# Reading an interface residue by residue: a helical binder on a DUF6409 family protein

## The surface beneath the binder

The surface the binder covers is built mostly from strands, with loops at its margins and short stretches of helix beside them. It belongs to the target, a DUF6409 family protein from unclassified Streptomyces. The patch mixes oily side chains with both positive and negative charges. The binder is a small helical protein of 88 residues. Every structure and every binding outcome described here is computed, and none has been measured.

Target sequence: MTSPASASATKLLPIGTVIRVRIAKGLSTRVGKAVILSHIDPTDPKSSYGVWFYPAGDAKAGQGGTVTLVFRKEITRVHGALDDLSERTLRHIDRGLRDFGPSHPVRITASSLRLRKRHARLSGI

Starting binder sequence: SEIPADLRLRVKQARIFGKHSGKLVQAARENAGASREVKRRKLEKIERDMIAELNRLFAASGDADADDREFKAHLKKAMKKLKNRLLQ

Computed backbone of the complex, before any changes:
Amino acid sequence: MTSPASASATKLLPIGTVIRVRIAKGLSTRVGKAVILSHIDPTDPKSSYGVWFYPAGDAKAGQGGTVTLVFRKEITRVHGALDDLSERTLRHIDRGLRDFGPSHPVRITASSLRLRKRHARLSGI
Amino acid sequence: SEIPADLRLRVKQARIFGKHSGKLVQAARENAGASREVKRRKLEKIERDMIAELNRLFAASGDADADDREFKAHLKKAMKKLKNRLLQ
């Protein structure tokens, strides 16, 4: 008898997913939005994701944030779309990833997300 | 200011990993036609360079905690797995 629980426990979150994360360090807790840019180890369901993270929790200005890694256990909510992130914010992310070189997967991902958001905006969203 | 001081070490580790994982993928691509031994030597150097950079970061830091050390161990494991996958 095959249990659905074993299949659901190994599902990777898709690239481009907007998430809420909670990072607890000592007595402090940081909650903020992030965008999944990469799978650090796609063979390990408990692994981490490469993300763009906003430690202040607000991406409205299209500024701030940084690349980091988060463990799957630090993801507290999953959003299914890019609707909370502006094109200006995605351009800012792409600029912040320039140190990784033009062929690095996280840079390619950031550029692709910019195009998806631009197309969504032009479609009236 | 944008990044809280208590998260700064995690962010620095993530950037070191990102830099070296990018180099690793590029080196594997550039050496796709090389012998497995030549490819292994090049990828192992990049892995060693990342570990050395992480070690220097921790030696310079006075505020690393258990979470930071767990994150370091995770990145070393992830880099080793990525290297092995690229060598297949």
């Amino acid at each position: 008898m095959t249990s659905p629980a074993s299949a659901s426990a190994t599902k990777l979150l898709p690239i481009g997913t907007v998430i809420r994360v909670r990072i607890a360090k000592g007595l402090s807790t940081r909650v903020g939005k992030a965008v999944i840019l990469s799978h650090i180890d796609p063979t390990d369901p408990k692994s981490s994701y490469g993300v763009w993270f906003y430690p202040a929790g607000d991406a409205k200005a299209g500024q701030g944030g940084t690349v980091t890694l988060v463990f799957r256990k630090e993801i507290t909510r999953v959003h299914g779309a890019l609707d909370d992130l502006s094109e200006r914010t995605l351009r800012h992310i792409d600029r912040g990833l320039r140190d990784f070189g033009p062929s690095h997967p996280v840079r390619i991902t950031a550029s692709s997300l910019r195009l998806r958001k631009r197309h969504a905006r032009l479609s009236g969203i | 200011s944008e990044i809280p001081a208590d998260l700064r070490l995690r962010v620095k580790q993530a950037r070191i990993f990102g830099k070296h994982s990018g180099k690793l993928v590029q080196a594997a691509r550039e050496n796709a036609g090389a012998s497995r031994e030549v490819k292994r030597r090049k990828l192992e150097k990049i892995e060693r360079d990342m570990i050395a950079e992480l070690n220097r970061l921790f030696a310079a830091s006075g505020d690393a905690d258990a979470d930071d050390r767990e994150f370091k161990a995770h990145l070393k494991k992830a880099m080793k797995k990525l290297k092995n996958r690229l060598l297949q």

On the target, Thr66 to Phe71 form a strand through the middle of the patch. Lys25 and Arg30 supply positive charge, while Asp41, Glu74 and Asp99 supply negative charge. Ile40 and Phe100 add greasy surface from the loops. The starting binder meets this patch mainly through its helices 1 and 3. Each mutant below is compared with the running best, which at the outset is the starting binder.

## Leu69, Asp99 and the Asp41 loop

Now, when it comes to phenylalanine in place of Leu75, binding to the target is predicted to get worse. Position 75 is on the binder's helix 3, where leucine lies against the target's Leu69. Phenylalanine keeps that neighbor and adds the target's Ile40. Over on helix 1, however, Ala14 loses Thr68, Arg15 loses Val67, and the backbone of Gly18 gives up its hydrogen bond to His104. The bulkier ring perhaps gains locally at the expense of helix 1. The running best keeps Leu75.

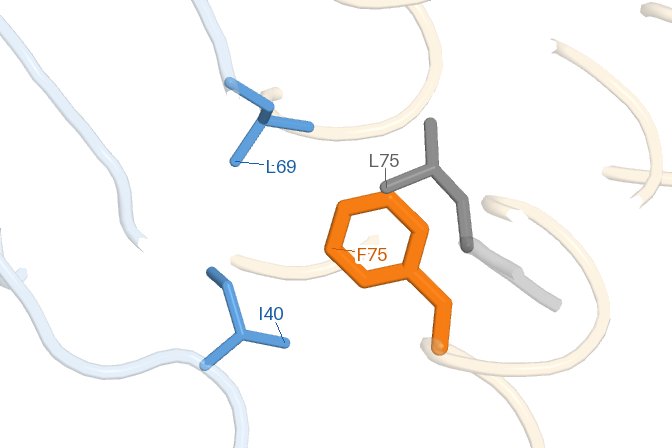
Phenylalanine (orange) in place of the binder's Leu75 (gray), with the target's Ile40 and Leu69 in blue. In every panel, a dashed line is a polar contact in that particular model; the text follows the consensus of the predictions, so the two can differ.

Taken alone, the mutant with serine in place of Arg15 may well bind the target as tightly as the running best, by prediction. Arg15, on helix 1, lies along the target's Val67 and forms a salt bridge with Asp99. Serine is small and uncharged, so the salt bridge goes, and the new side chain touches Phe100 instead. The backbone hydrogen bond to His104 passes from Gly18 to Lys19. The level outcome suggests that the Asp99 bridge is not indispensable in this setting. Arg15 stays in the running best.

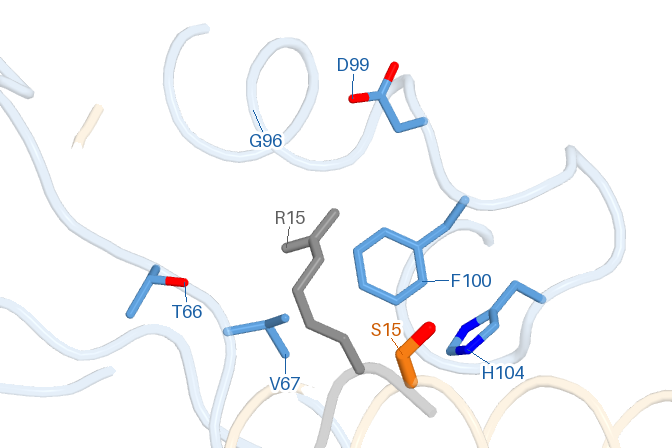
Serine in place of the binder's Arg15, near the target's Val67, Asp99, Phe100 and His104.

In the mutant with leucine in place of Arg85, recognition of the target is predicted to be intact. Arg85 sits near the end of helix 3, where it pairs with the target's Asp41 and rests on Pro42. Leucine has no charge to offer Asp41, and it finds no lasting contact of its own. His74 also loses its touch on the target's Phe71. Lys81, which also pairs with Asp41 in the running best, may be enough to hold this loop. The edit is not carried forward.

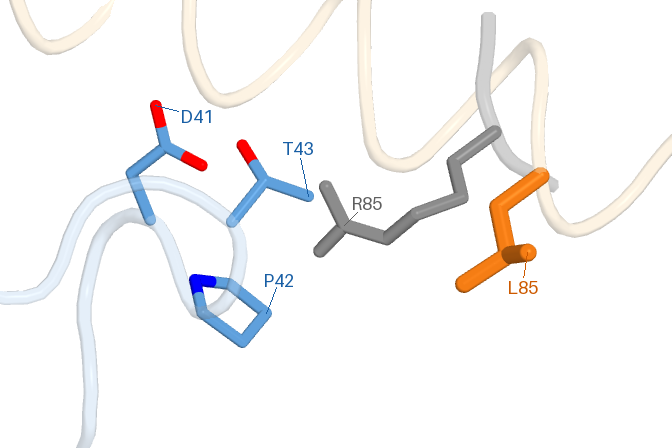
Leucine in place of the binder's Arg85, beside the target's Asp41, Pro42 and Thr43.

## Lys25, Arg30 and the oily strand

The mutant with methionine in place of Leu7, isoleucine in place of Asp65 and tyrosine in place of Phe71 is thought to leave this binder just as able to bind the target. On helix 1, Leu7 covers the target's Lys25 and Arg30; methionine keeps Arg30 and trades Lys25 for Phe53. In the loop before helix 3, Asp65 forms a salt bridge with Lys25, which isoleucine can only replace with nonpolar contact. On helix 3, tyrosine stays against the target's Leu69 and Phe71, and its side chain adds hydrogen bonds to Thr68 and to the backbone of Leu69. These new polar contacts may offset the lost charge pair, though the edits cannot be told apart. The running best is unchanged.

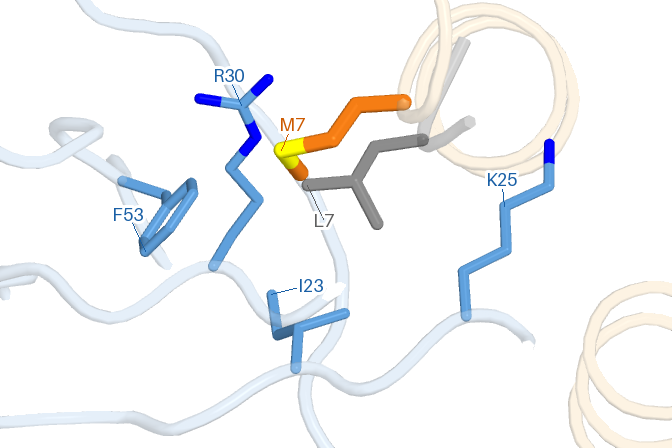
Methionine in place of the binder's Leu7, near the target's Ile23, Lys25, Arg30 and Phe53.

Phenylalanine in place of Ala78 leaves the predicted hold of the binder on the target, versus the running best, as it was. Ala78 lies on helix 3 and only grazes the target's Ile40. The much larger phenylalanine covers Ile40 and Ser48, and Asp67 gains a hydrogen bond to the backbone of the target's Gly26. Against that, His74 loses Ser47, Leu75 loses Leu69 and Arg85 loses Pro42. Local gains and distant losses seem to cancel. Ala78 remains.

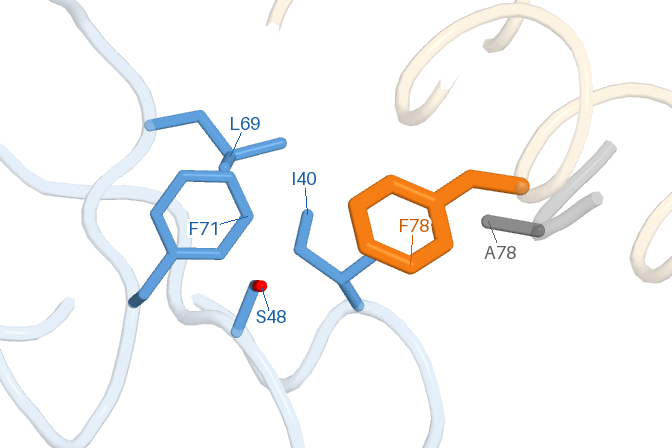
Phenylalanine in place of the binder's Ala78, with the target's Ile40, Ser48, Leu69 and Phe71.

## The central strand and Glu74

Now, when it comes to isoleucine in place of Ala14, arginine in place of Asp65 and arginine in place of Glu70, binding to the target is predicted to get much worse. Ala14 fits against the target's Thr68 and Leu69 from helix 1, Asp65 pairs with Lys25, and Glu70, on helix 3, skims Lys73. The prediction no longer places the mutant reliably, so there are no new contacts to read. Arginine at 65 puts positive charge where a negative one had met Lys25, which may well contribute, but no single edit can be blamed. All three are dropped.

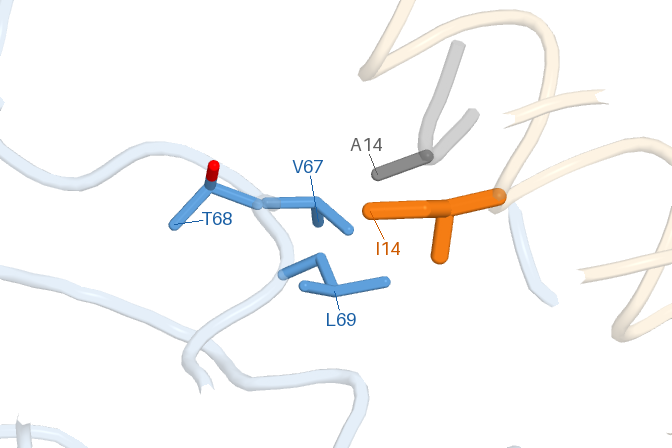
Isoleucine in place of the binder's Ala14, near the target's Val67, Thr68 and Leu69.

Taken together, serine in place of Glu2, isoleucine in place of Arg10 and leucine in place of Ser21 may well make the mutant bind the target far less tightly than the running best, by prediction. All three positions are on helix 1. Glu2 has no lasting contact to lose. Arg10 hydrogen-bonds through its side chain to the backbone of the target's Leu69 and forms a salt bridge with Glu74, while Ser21 hydrogen-bonds to His104. Isoleucine and leucine cannot supply these polar contacts, a likely part of the trouble, although the binding pose is too uncertain to confirm it. The running best stands.

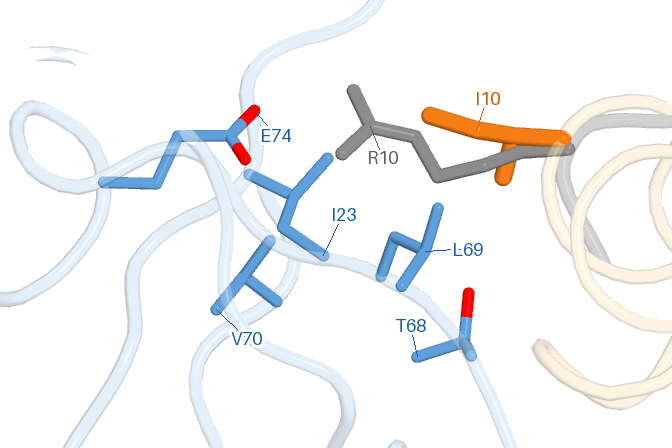
Isoleucine in place of the binder's Arg10, with the mutant laid onto the earlier design's pose, near the target's Leu69 and Glu74.

In the mutant with proline in place of Arg10, methionine in place of Phe17 and isoleucine in place of Ala78, recognition of the target is predicted to be much poorer. Arg10 is again the residue that reaches Leu69 and Glu74. Phe17, further along helix 1, covers the target's Ile40, which Ala78 merely brushes from helix 3. No trustworthy arrangement emerges for the mutant. Proline has no charge for Glu74 and sits badly within a helix, so it is a plausible contributor, but the three edits are not separated. None is kept.

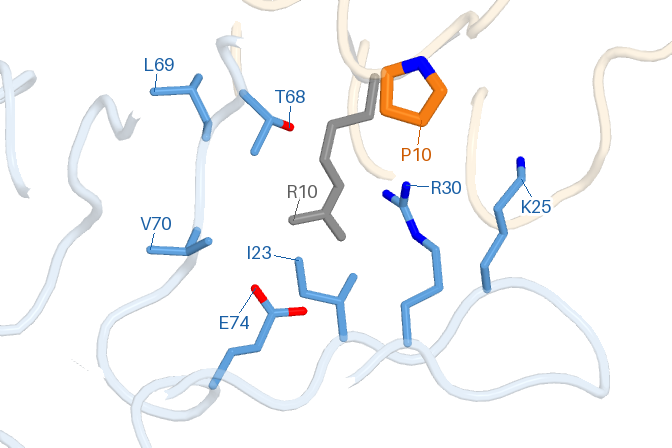
Proline in place of the binder's Arg10, near the target's Lys25, Leu69 and Glu74.

## From Arg30 across to Thr66

The mutant with tyrosine in place of Glu2, tryptophan in place of Leu7 and glutamate in place of Asp67 is thought to leave this binder less able to bind the target. Tyrosine at 2, like glutamate before it, finds no stable partner. Tryptophan gives up Lys25 but spreads over the target's Ile23, Arg30, Phe53 and Thr68. On helix 3, Asp67 only skirts Ala24 and Lys25; glutamate touches Phe71 and comes near Glu74, which is also negative. Arg85 loses its salt bridge with Asp41. The contacts do not settle which change matters, but a larger ring at 7 is evidently not enough to bring a predicted gain. The running best is retained.

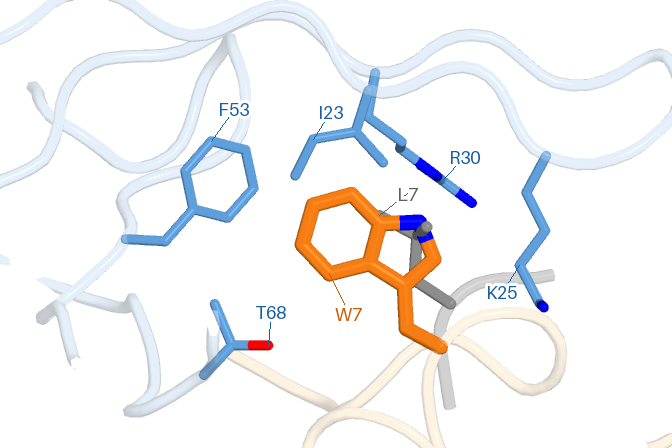
Tryptophan in place of the binder's Leu7, with the target's Ile23, Arg30, Phe53 and Thr68.

Glutamine in place of Val11 leaves the predicted hold of the binder on the target, versus the running best, as it was. Val11, on helix 1, rests on the target's Thr66, and glutamine hydrogen-bonds to that same residue. Elsewhere Phe71 gains Ser48, but Arg15 loses its salt bridge with Asp99 and His74 loses Phe71. Threonine has both a methyl and a hydroxyl group, so it can plausibly accept either kind of neighbor. Val11 stays.

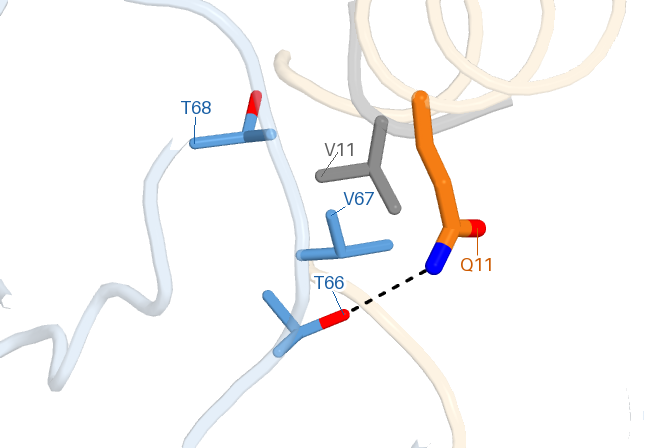
Glutamine in place of the binder's Val11, near the target's Thr66, Val67 and Thr68.

Now, when it comes to phenylalanine in place of Leu7, binding to the target is predicted to stay where it was. Leucine covers the target's Lys25 and Arg30; phenylalanine keeps Arg30 and exchanges Lys25 for Ile23. Asp6 picks up contact with Lys25, and Gln26 gains a hydrogen bond to Ser103. In return, His74 loses Phe71 and Arg85 loses its salt bridge with Asp41. One nonpolar side chain replaces another, which may be why little changes. Leu7 is kept.

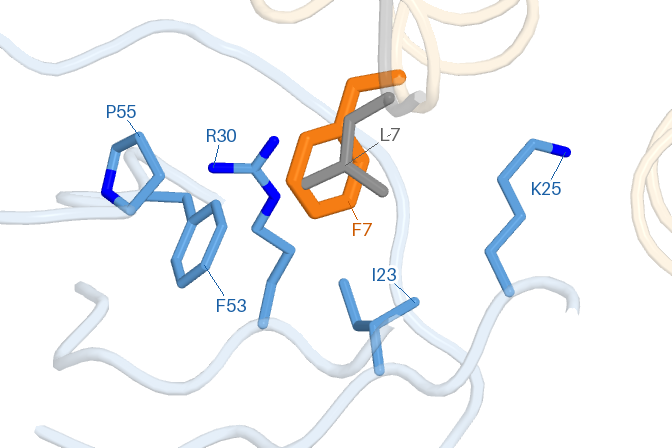
Phenylalanine in place of the binder's Leu7, near the target's Ile23, Lys25 and Arg30.

## Phe100, Glu74 and the Pro42 loop

Taken alone, the mutant with phenylalanine in place of Arg15 may well bind the target more tightly than the running best, by prediction. Arginine at this helix 1 position touches the target's Val67 and pairs with Asp99. Phenylalanine abandons both and settles against Phe100. Serine reaches Phe100 too, without any predicted gain, so the benefit probably comes from the broad aromatic surface. This mutant becomes the running best, and Phe15 is carried forward.

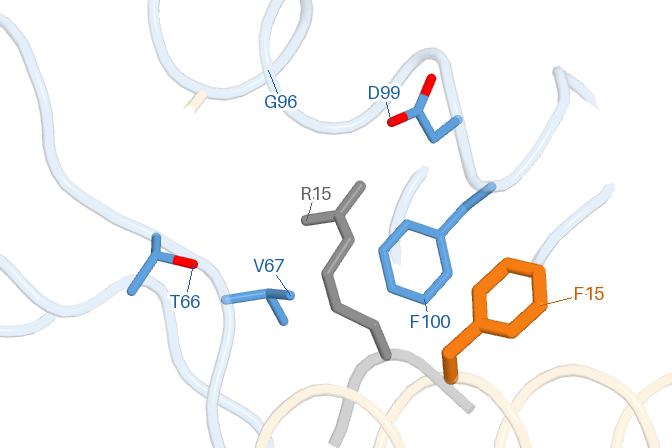
Phenylalanine in place of the binder's Arg15, with the target's Val67, Asp99 and Phe100.

In the mutant with glutamate in place of Arg10, glutamate in place of Lys19 and arginine in place of Ala78, recognition of the target is predicted to be much poorer. In the running best, Arg10 still bridges to the target's Glu74 and hydrogen-bonds to the backbone of Leu69, despite having Lys25 close by. Lys19 offers a backbone hydrogen bond to His104, and Ala78 rests on Ile40. The mutant has no dependable pose. Glutamate at 10 would bring negative charge toward Glu74, a probable source of repulsion, though the other edits may share the blame. The running best keeps its Arg10, Lys19 and Ala78.

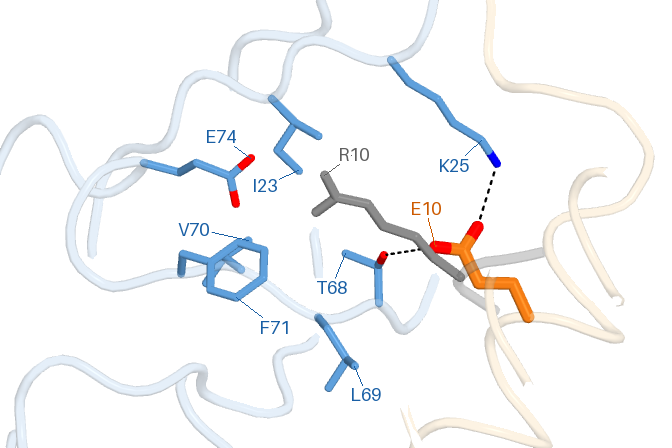
Glutamate in place of the binder's Arg10, near the target's Lys25, Leu69 and Glu74.

The mutant with valine in place of Arg85 is thought to leave this binder far less able to bind the target. With Phe15 present, Arg85 lies against the target's Pro42 and Thr43 and no longer pairs with Asp41. Valine is shorter and reaches nothing steadily, while Ser21 gains a hydrogen bond to His104. Leucine also lost its contacts here, in the starting binder, without a predicted penalty, so the contacts do not explain so large a drop. Arg85 is retained.

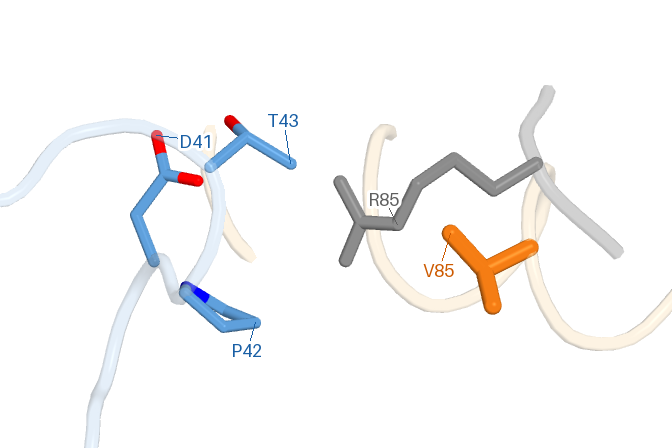
Valine in place of the binder's Arg85, beside the target's Asp41, Pro42 and Thr43.

## The strand, the His104 loop and Arg30

Aspartate in place of Ala14 leaves the predicted hold of the binder on the target, versus the running best, tighter. Alanine touches the target's Thr68 and Leu69; aspartate keeps only Leu69, but its backbone hydrogen-bonds to His104, a role Gly18 gives up. Asp6 gains a backbone hydrogen bond to Lys25, and Asp67 reaches Phe71, while Leu75 loses Leu69. The new acid has no charged partner in the model, so the contacts leave the gain largely unexplained. The running best now carries Asp14 and Phe15.

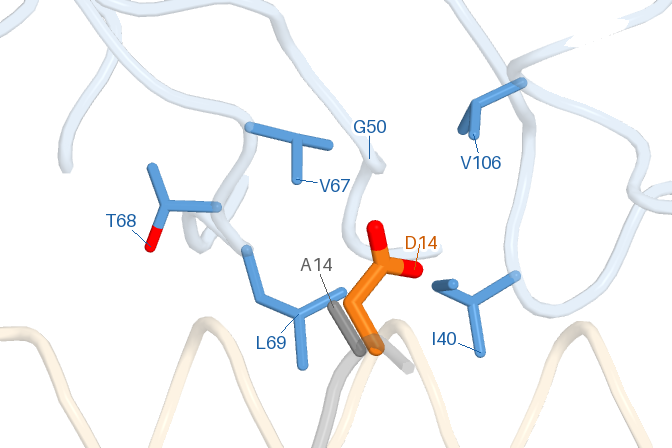
Aspartate in place of the binder's Ala14, near the target's Thr68, Leu69 and Val106.

Now, when it comes to leucine in place of Asp6, methionine in place of Glu70 and tyrosine in place of Phe71, binding to the target is predicted to get much worse. Asp6, on helix 1, forms a salt bridge with the target's Arg30 and a backbone hydrogen bond to Lys25. Leucine touches both residues and Ser28, but makes neither polar contact. Methionine stays on Phe71, as glutamate did. Tyrosine keeps the old packing and adds side-chain hydrogen bonds to Glu74 and the backbone of Leu69, Val70 and Phe71. The lost charge at 6 is a reasonable suspect, since leucine cannot pair with Arg30, but the edits are not isolated. All are left behind.

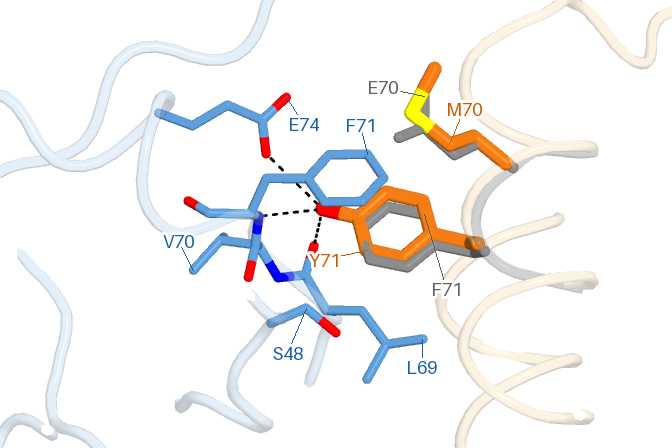
Tyrosine in place of the binder's Phe71 and methionine in place of Glu70, near the target's Ser48, Leu69, Phe71 and Glu74.

Taken together, aspartate in place of Pro4, leucine in place of Asp14 and arginine in place of Phe15 may well make the mutant bind the target more tightly than the running best, by prediction. All three lie on helix 1. Proline rests on the target's Arg30, whereas aspartate pairs with it, as Asp6 loses that bridge. Leucine at 14 spreads over Gly50, Thr68, Leu69, His104 and Val106 and keeps the backbone hydrogen bond to His104. Arginine at 15 regains the Asp99 salt bridge, adds a hydrogen bond to that residue's backbone, and still touches Phe100. Charge pairing at the edges with nonpolar cover between them is a likely advantage, but the credit cannot be divided. The three edits enter the running best.

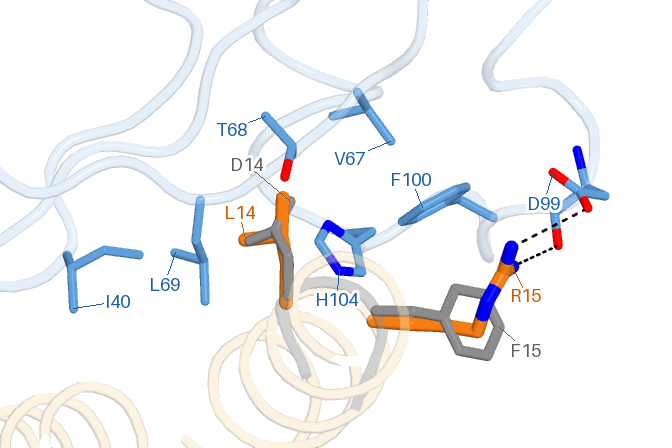
Leucine in place of the binder's Asp14 and arginine in place of Phe15, near the target's Leu69, Asp99, Phe100 and His104.

## The interface as a whole

This mutant is the overall best, and it is predicted to bind far better than the starting binder. With arginine restored at 15, it differs from the start at only two positions: Asp4 replaces proline and Leu14 replaces alanine.

Final binder sequence: SEIDADLRLRVKQLRIFGKHSGKLVQAARENAGASREVKRRKLEKIERDMIAELNRLFAASGDADADDREFKAHLKKAMKKLKNRLLQ

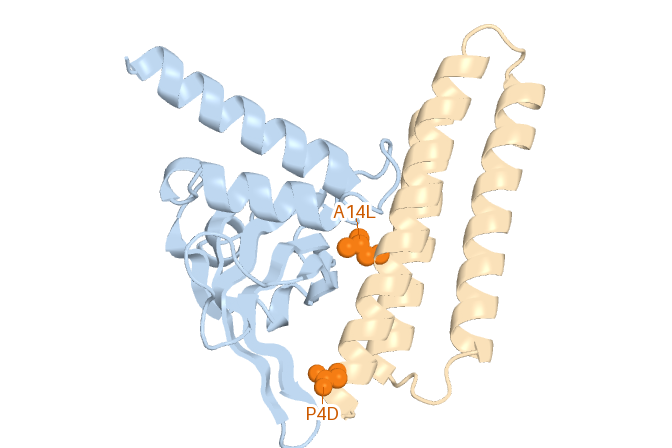
The whole final complex, with the target in pale blue, the binder in pale orange, and the side chains that differ from the start, Asp4 and Leu14, as orange spheres.

## What this target wants from a binder

The predictions favor a helix 1 that alternates charge with nonpolar cover. Near its beginning, acids suit the target's Lys25 and Arg30: in the final model Asp4 pairs with Arg30 and Asp6 with Lys25. Arg10 looks like an anchor, joining Glu74 and the backbone of Leu69. Isoleucine, proline and glutamate there all accompany large predicted losses, though always alongside other edits.

Position 14 faces the central strand. Leucine covers it widely in the best design, yet aspartate is also predicted to help, and isoleucine appears in a combination predicted to do far worse, so oiliness alone is no guarantee. At 15, phenylalanine is predicted to improve on arginine in the starting setting, while arginine returns in the best design beside Leu14 and Asp4; either Phe100 or Asp99 can apparently be served. Positions 7 and 11 tolerate several side chains without a predicted gain.

On helix 3, the predictions favor leucine over phenylalanine at 75, a small residue at 78, and Lys81 facing Asp41. Arg85 is the safer choice, since valine is predicted to fare far worse in one setting even though leucine is neutral in another. What the predictions advise against, above all, is placing positive charge against Lys25 or negative charge against Glu74. Nor do they support the assumption that a larger side chain with more local contact is enough for tighter predicted binding.